The surface we are trying to cover is an exposed beta strand and the largely hydrophobic helix face beside it, on the small-conductance mechanosensitive channel of Pseudomonas amygdali.

Here is the target sequence: MLNLVGNNKIFSDTIINFSSNDFRSVELTAILPGTADEQAIIPRLKDQIARLPNVLSSPAVDVHLSSTTADFITLSVRPYCHNNHYDSVHRQTLALIRALMLNMS

And here is our starting minibinder, 86 residues long: SEEIEVEADGPVSVVAVNPNNLKNFLLIVSPSNLSDDAKKKIEKLIPELLRKLAEILKKNGKGVEEIIALIREFADMILEILEEDN

This is the structural model for those sequences.
Amino acid sequence: MLNLVGNNKIFSDTIINFSSNDFRSVELTAILPGTADEQAIIPRLKDQIARLPNVLSSPAVDVHLSSTTADFITLSVRPYCHNNHYDSVHRQTLALIRALMLNMS
Amino acid sequence: SEEIEVEADGPVSVVAVNPNNLKNFLLIVSPSNLSDDAKKKIEKLIPELLRKLAEILKKNGKGVEEIIALIREFADMILEILEEDN
Repeated sequence: MLNLVGNNKIFSDTIINFSSNDFRSVELTAILPGTADEQAIIPRLKDQIARLPNVLSSPAVDVHLSSTTADFITLSVRPYCHNNHYDSVHRQTLALIRALMLNMS
Repeated sequence: SEEIEVEADGPVSVVAVNPNNLKNFLLIVSPSNLSDDAKKKIEKLIPELLRKLAEILKKNGKGVEEIIALIREFADMILEILEEDN
């Protein structure tokens, strides 16, 4: 078994070999009302998206303010995953963003 | 609370509108697996969408049906871009 984990001497080299080659970003743009509190929303999105199945911790989920206007806030949302998980991570990220935003008062 | 989804073929935006407070809305644009030209065309649509959405929101806050129609129009334009990209 390649993953004889439980020994600090081996784990870092093994992890490097498995962290590899075949990942991509899911790229979403979320458009919110200009009254939205992006300072509260951004860390909540990062934290909750990072907990979704098959979302990579490295590279970390990227959620940032990309633009503002008088009426709107635009966020860029970019979780990372292996290619074979792209569709499921994409759908789960969409559903999570909807659920969080529908609870705004 | 009710939510409204707009479906289109491919990497398509999902929209949620709170019918109790139209100023609480969410639009998602997710262009993936597209050529750079198609992505640029879709990115140019966002300012037009936002302008029209702002006009609807200024109409005393009872424009749910207008927002739905706008989102469907936006989704149709995305689908046309996707067809042209193929």

Every structure and binding outcome here is computed by a prediction model, not measured.

The binder lays its third strand along the target's, with L27 and V29 making backbone hydrogen bonds to target I31 and T29. Its first helix covers target F72. Each round mutates the best design so far, the parent sequence, and residues are the binder's unless I call them the target's.

We begin with L26N and P31G. L26, on the pairing strand, rests against target A30, I97 and M101, while P31, in the following loop, grazes target E27. Predicted binding strength seems level with the parent sequence, which we keep. N26 touches target L32 and M101, and G31's backbone bonds to target Y86. New packing by V17 and I28 may offset the lost leucine.

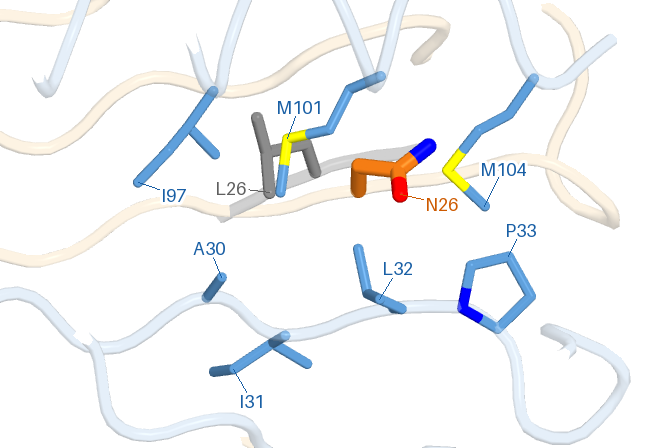
L26N, with the old side chain gray, the new one orange, and target residues including L32, I97 and M101 blue. Here and below, any dashes link polar atoms that lie close in one sampled model; the text follows the consensus of the predictions, so the two can differ.

Next is S30D, at the strand's end, where serine touches target L28 and hydrogen-bonds to target H90 and the target E27 backbone. With it included, the binder should track the parent sequence closely, so we leave it. Aspartate keeps the first two contacts and S32 takes over the third, an apparently even trade.

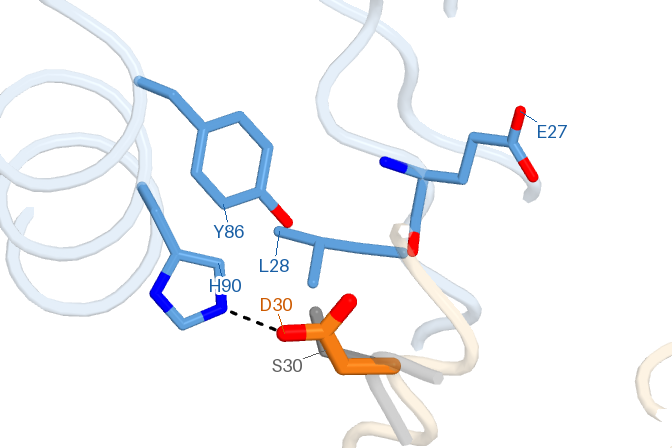
S30D beside target E27, L28, Y86 and H90.

V14I enlarges a second-strand residue with no steady target contact. It is predicted to render the binder neither more nor less potent, and valine stays. Isoleucine finds no lasting partner either, which probably explains the tie.

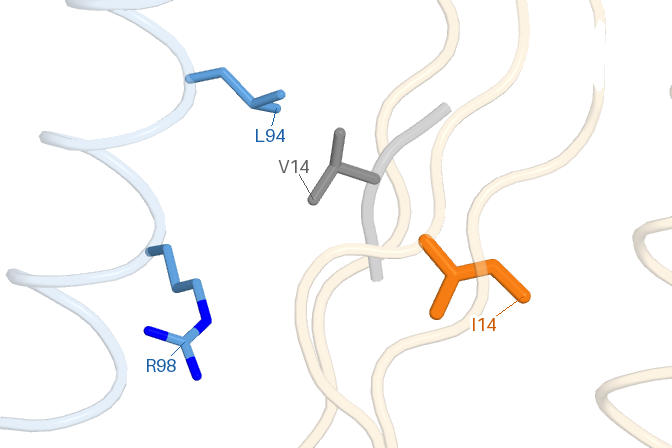
V14I with target L94 and R98.

K23L replaces a loop lysine that brushes target P33. Versus the parent sequence, this variant is modelled as the weaker binder, and we drop it. It cannot be placed reliably on the target, so contacts offer no explanation.

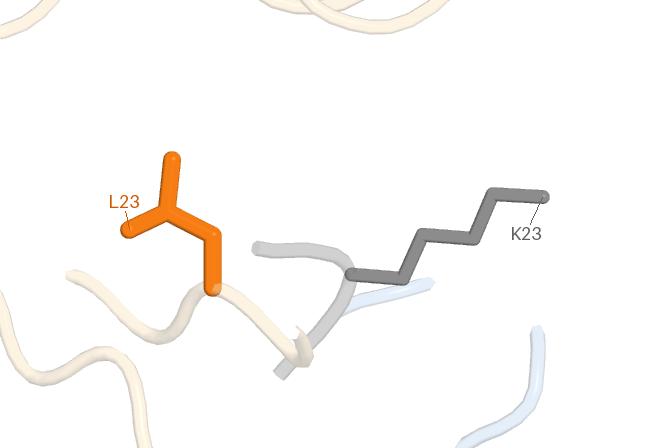
K23L laid onto the parent's pose, with no target residue near enough to draw.

Now take P31A, removing the proline that skims target E27. Predicted affinity probably stays level, so the parent sequence stands. The variant's placement is uncertain, but simply losing proline seems insufficient to help.

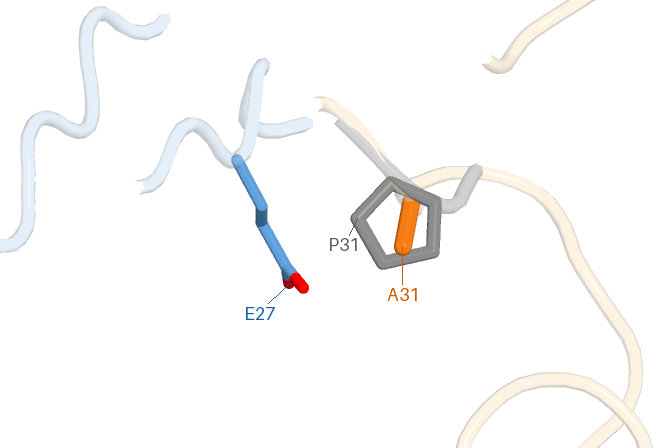
P31A next to target E27.

E2D, N24T and F25Y come together. Loop residue E2 has no steady contact, N24 grazes target P33 and S105, and F25, on the pairing strand, nestles among target I31, L32, P33 and F72. Computed binding seems weaker, and we discard the set. No dependable pose emerges. Tyrosine's hydroxyl may suit that nonpolar patch poorly, though it isn't tested alone.

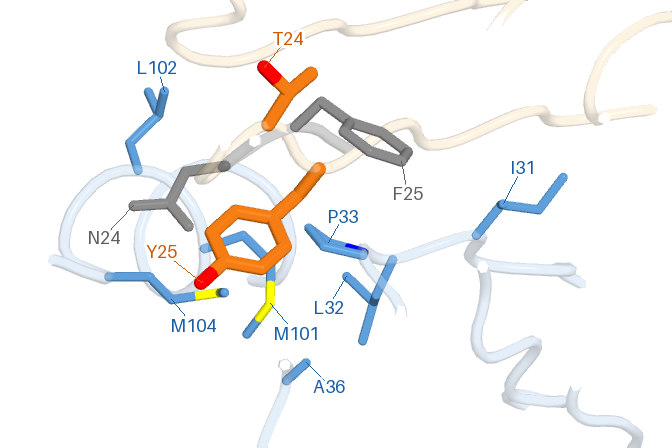
F25Y and N24T laid onto the parent's pose, near target I31, L32 and P33.

Then come E2K, E5Y and L26A. E2 has no regular partner, E5 on the first strand salt-bridges to target R98, and L26 touches target A30, I97 and M101. With these included, the binder is expected to underperform the parent sequence, which stays. The geometry is unresolved; losing the salt bridge or shrinking the leucine could contribute.

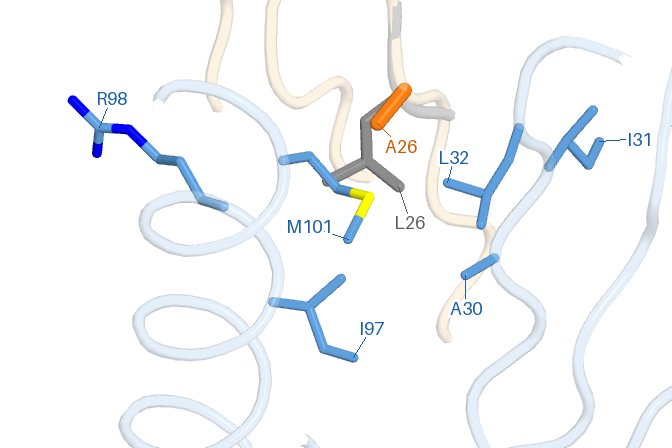
L26A with target A30, I97 and M101.

What about E5L with F25Y? Again we alter the partner of target R98 and the ring beside target I31 and F72. The pair renders the binder less potent in the prediction, and is set aside without a trustworthy pose. Both positions recur from earlier setbacks, but we cannot divide the blame.

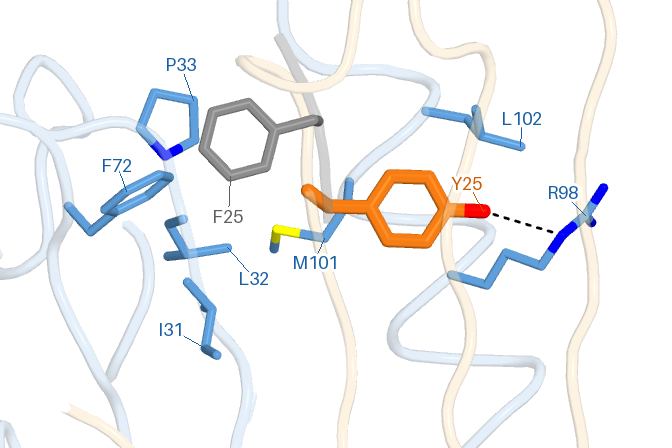
F25Y among target I31, L32, P33 and F72.

The next round pairs L27M with M77K. L27 both bonds to and leans on target I31; M77, on the second helix, makes no steady contact. Versus the parent sequence, the model suggests an equally good binder, so neither is kept. M27 loses the packing but retains the backbone bond, which may matter more.

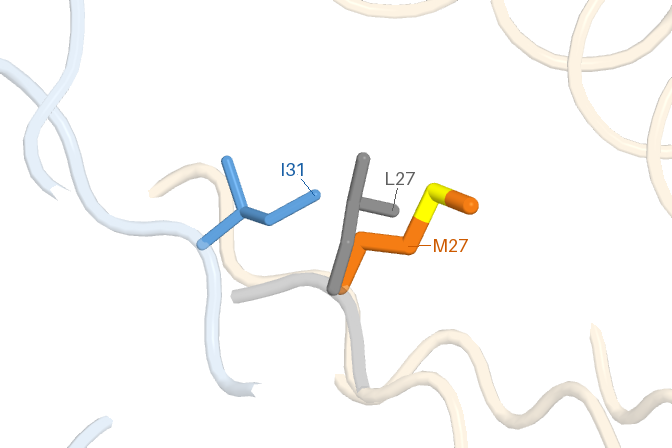
L27M beside target I31.

N24Q and P31M flank the pairing strand, where N24 lightly touches target P33 and S105, and P31 target E27. Predicted affinity probably rises, and this becomes the parent sequence. Q24 has no steady contact, but M31 lies against target E27 and bonds to it backbone to backbone. Unlike proline, methionine has a backbone NH to donate. So do glycine and alanine, whose variants only tied, so I suspect the longer side chain matters, although N24Q may contribute.

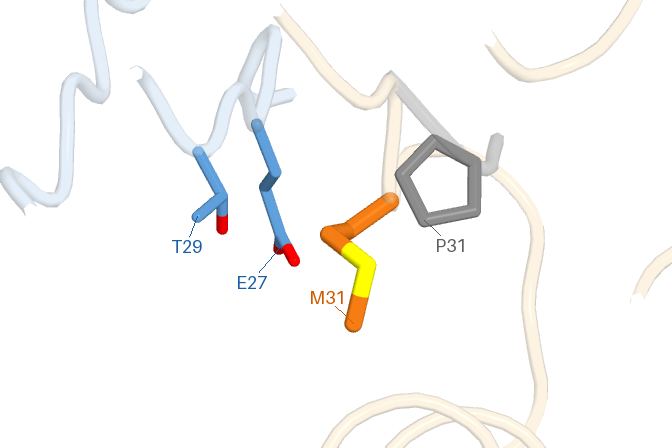
P31M with target E27 and T29.

Now consider E3M and A16S. E3, in a loop, salt-bridges to target R98, and A16, on the second strand, sits against target L102. Predicted binding strength seems far lower, so both go. There is no reliable complex to inspect. A polar serine facing leucine is one plausible cost, but neither mutation is isolated.

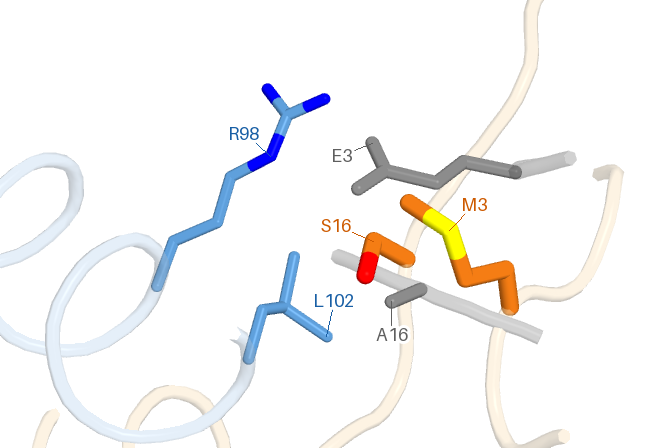
A16S and E3M laid onto the parent's pose, by target R98 and L102.

K23G and L27Y change the lysine near target P33 and the leucine paired with target I31. Carrying both, the binder is expected to fall short of the parent sequence, and we move on without them. Placement is uncertain; a looser loop or a crowded ring might be responsible.

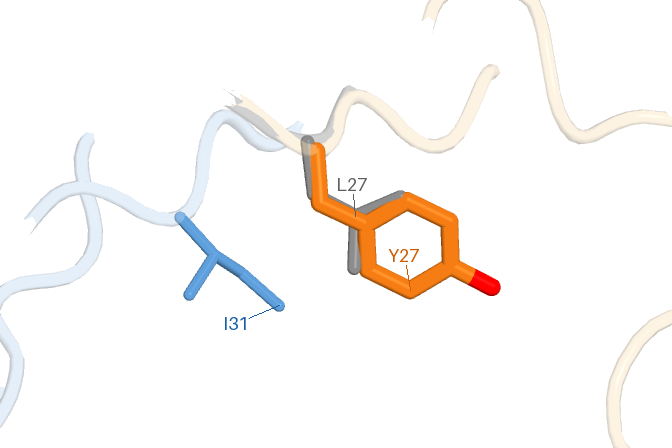
L27Y next to target I31.

We turn to F25W, V29K and S32V. F25 occupies the patch around target I31 and F72, V29 pairs with target T29, and loop residue S32 hydrogen-bonds to target E27 and Y86. Together they are predicted to render the binder far less potent, and are rejected. Without a credible pose I can only infer causes: tryptophan adds bulk, lysine favors strands less than valine, and position 32 loses its hydroxyl.

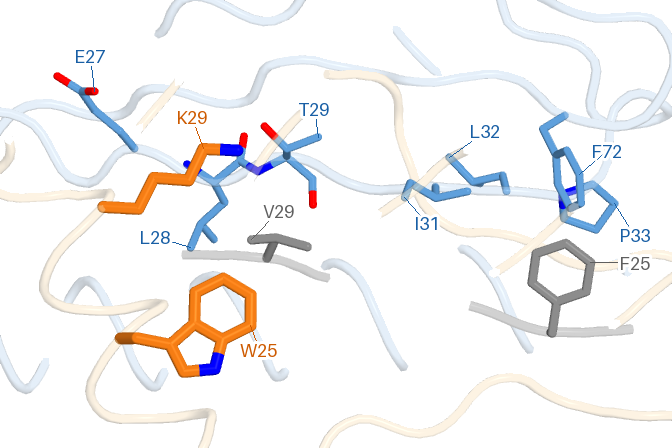
F25W and V29K laid onto the parent's pose, along target T29, I31 and F72.

E3L, alone, replaces the loop glutamate bridging to target R98. Versus the parent sequence, this variant is predicted to be the stronger binder, and we adopt it. L3 only brushes target L102, while Q24 now meets target S105. That salt bridge looks dispensable, though these light contacts hardly explain the gain.

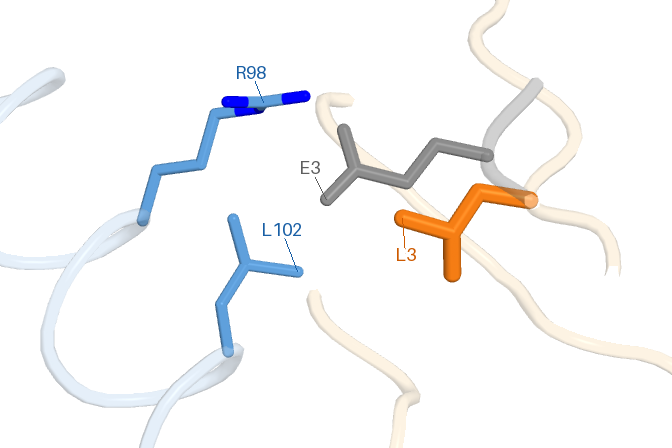
E3L with target R98 and L102.

Back on the pairing strand, we try L26F and L27M. L26 currently touches target I97, R98 and M101, and L27 pairs with target I31. Modelled affinity probably climbs, and both carry forward. F26 lies against target M101 and L102, and M27 keeps its bond and packing, although F25 and I28 shed some contacts. Since L27M earlier appeared in a tie, the ring on the hydrophobic helix is the likelier contributor, but that remains an inference.

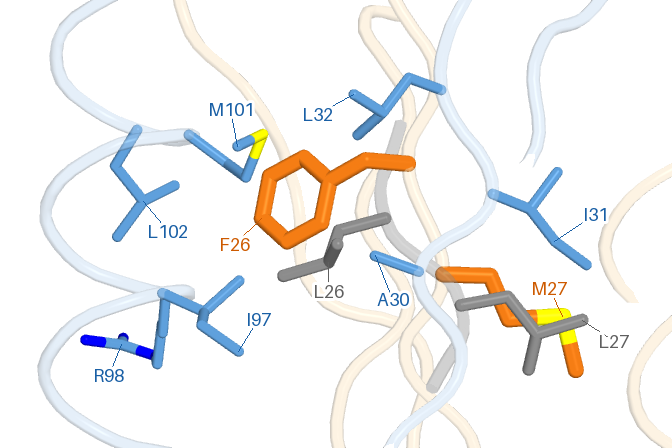
L26F and L27M facing target I31, I97, M101 and L102.

Now we combine V12T, S30D and A54S. Loop residue V12 has no steady contact, S30 bonds to target H90, and A54, on the first helix, skims target D71 and F72. Computed binding strength seems higher than for the parent sequence, so all are kept. T12 still finds no partner, D30 holds target H90 and adds target L28, and S54 hydrogen-bonds to target D71. F26 also trades target L102 for target P33 and M104. S30D alone tied earlier, so the new hydroxyl is an appealing explanation, but the background has changed too.

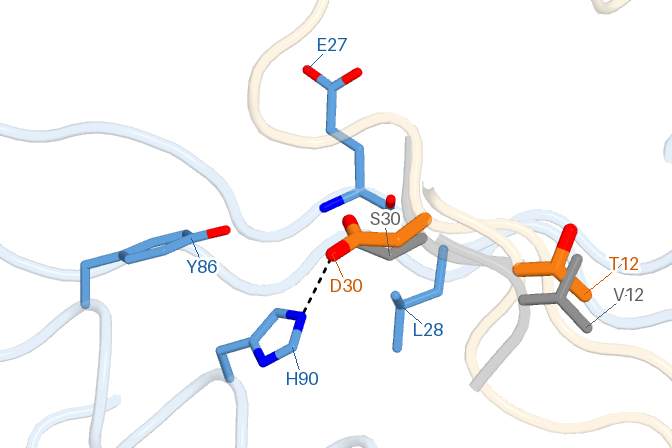
S30D and V12T, with target E27, L28, Y86 and H90.

That gives our best design, confidently modelled and predicted to bind far better than the start: SELIEVEADGPTSVVAVNPNNLKQFFMIVDMSNLSDDAKKKIEKLIPELLRKLSEILKKNGKGVEEIIALIREFADMILEILEEDN

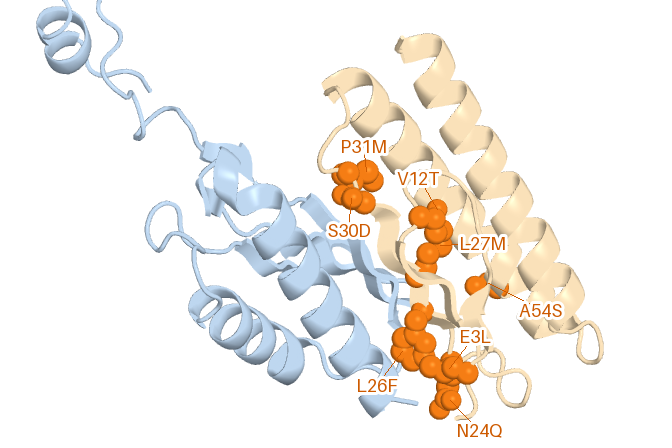
The whole final complex, with the target pale blue, the binder pale orange, and side chains changed from the start as orange spheres.

So what does this target want? The predictions favor a strand whose backbone at positions 27, 29 and 31 pairs with target I31, T29 and E27, carrying leucine or methionine at 27, valine at 29 and methionine at 31. They favor hydrophobic cover alongside: phenylalanines at 25 and 26, isoleucine at 28 against the target helix, and leucines at 50, 53 and 57 over target F72. Around that core, the best design uses polar partners: E5 for target R98, D30 for target H90, S32 for target Y86 and S54 for target D71. At position 3, leucine is preferred to glutamate.

The predictions discourage leucine at 23. More tentatively, because these mutations came in groups, they also discourage larger rings at 25, tyrosine at 27, lysine at 29, serine at 16, and giving up E5 or S32.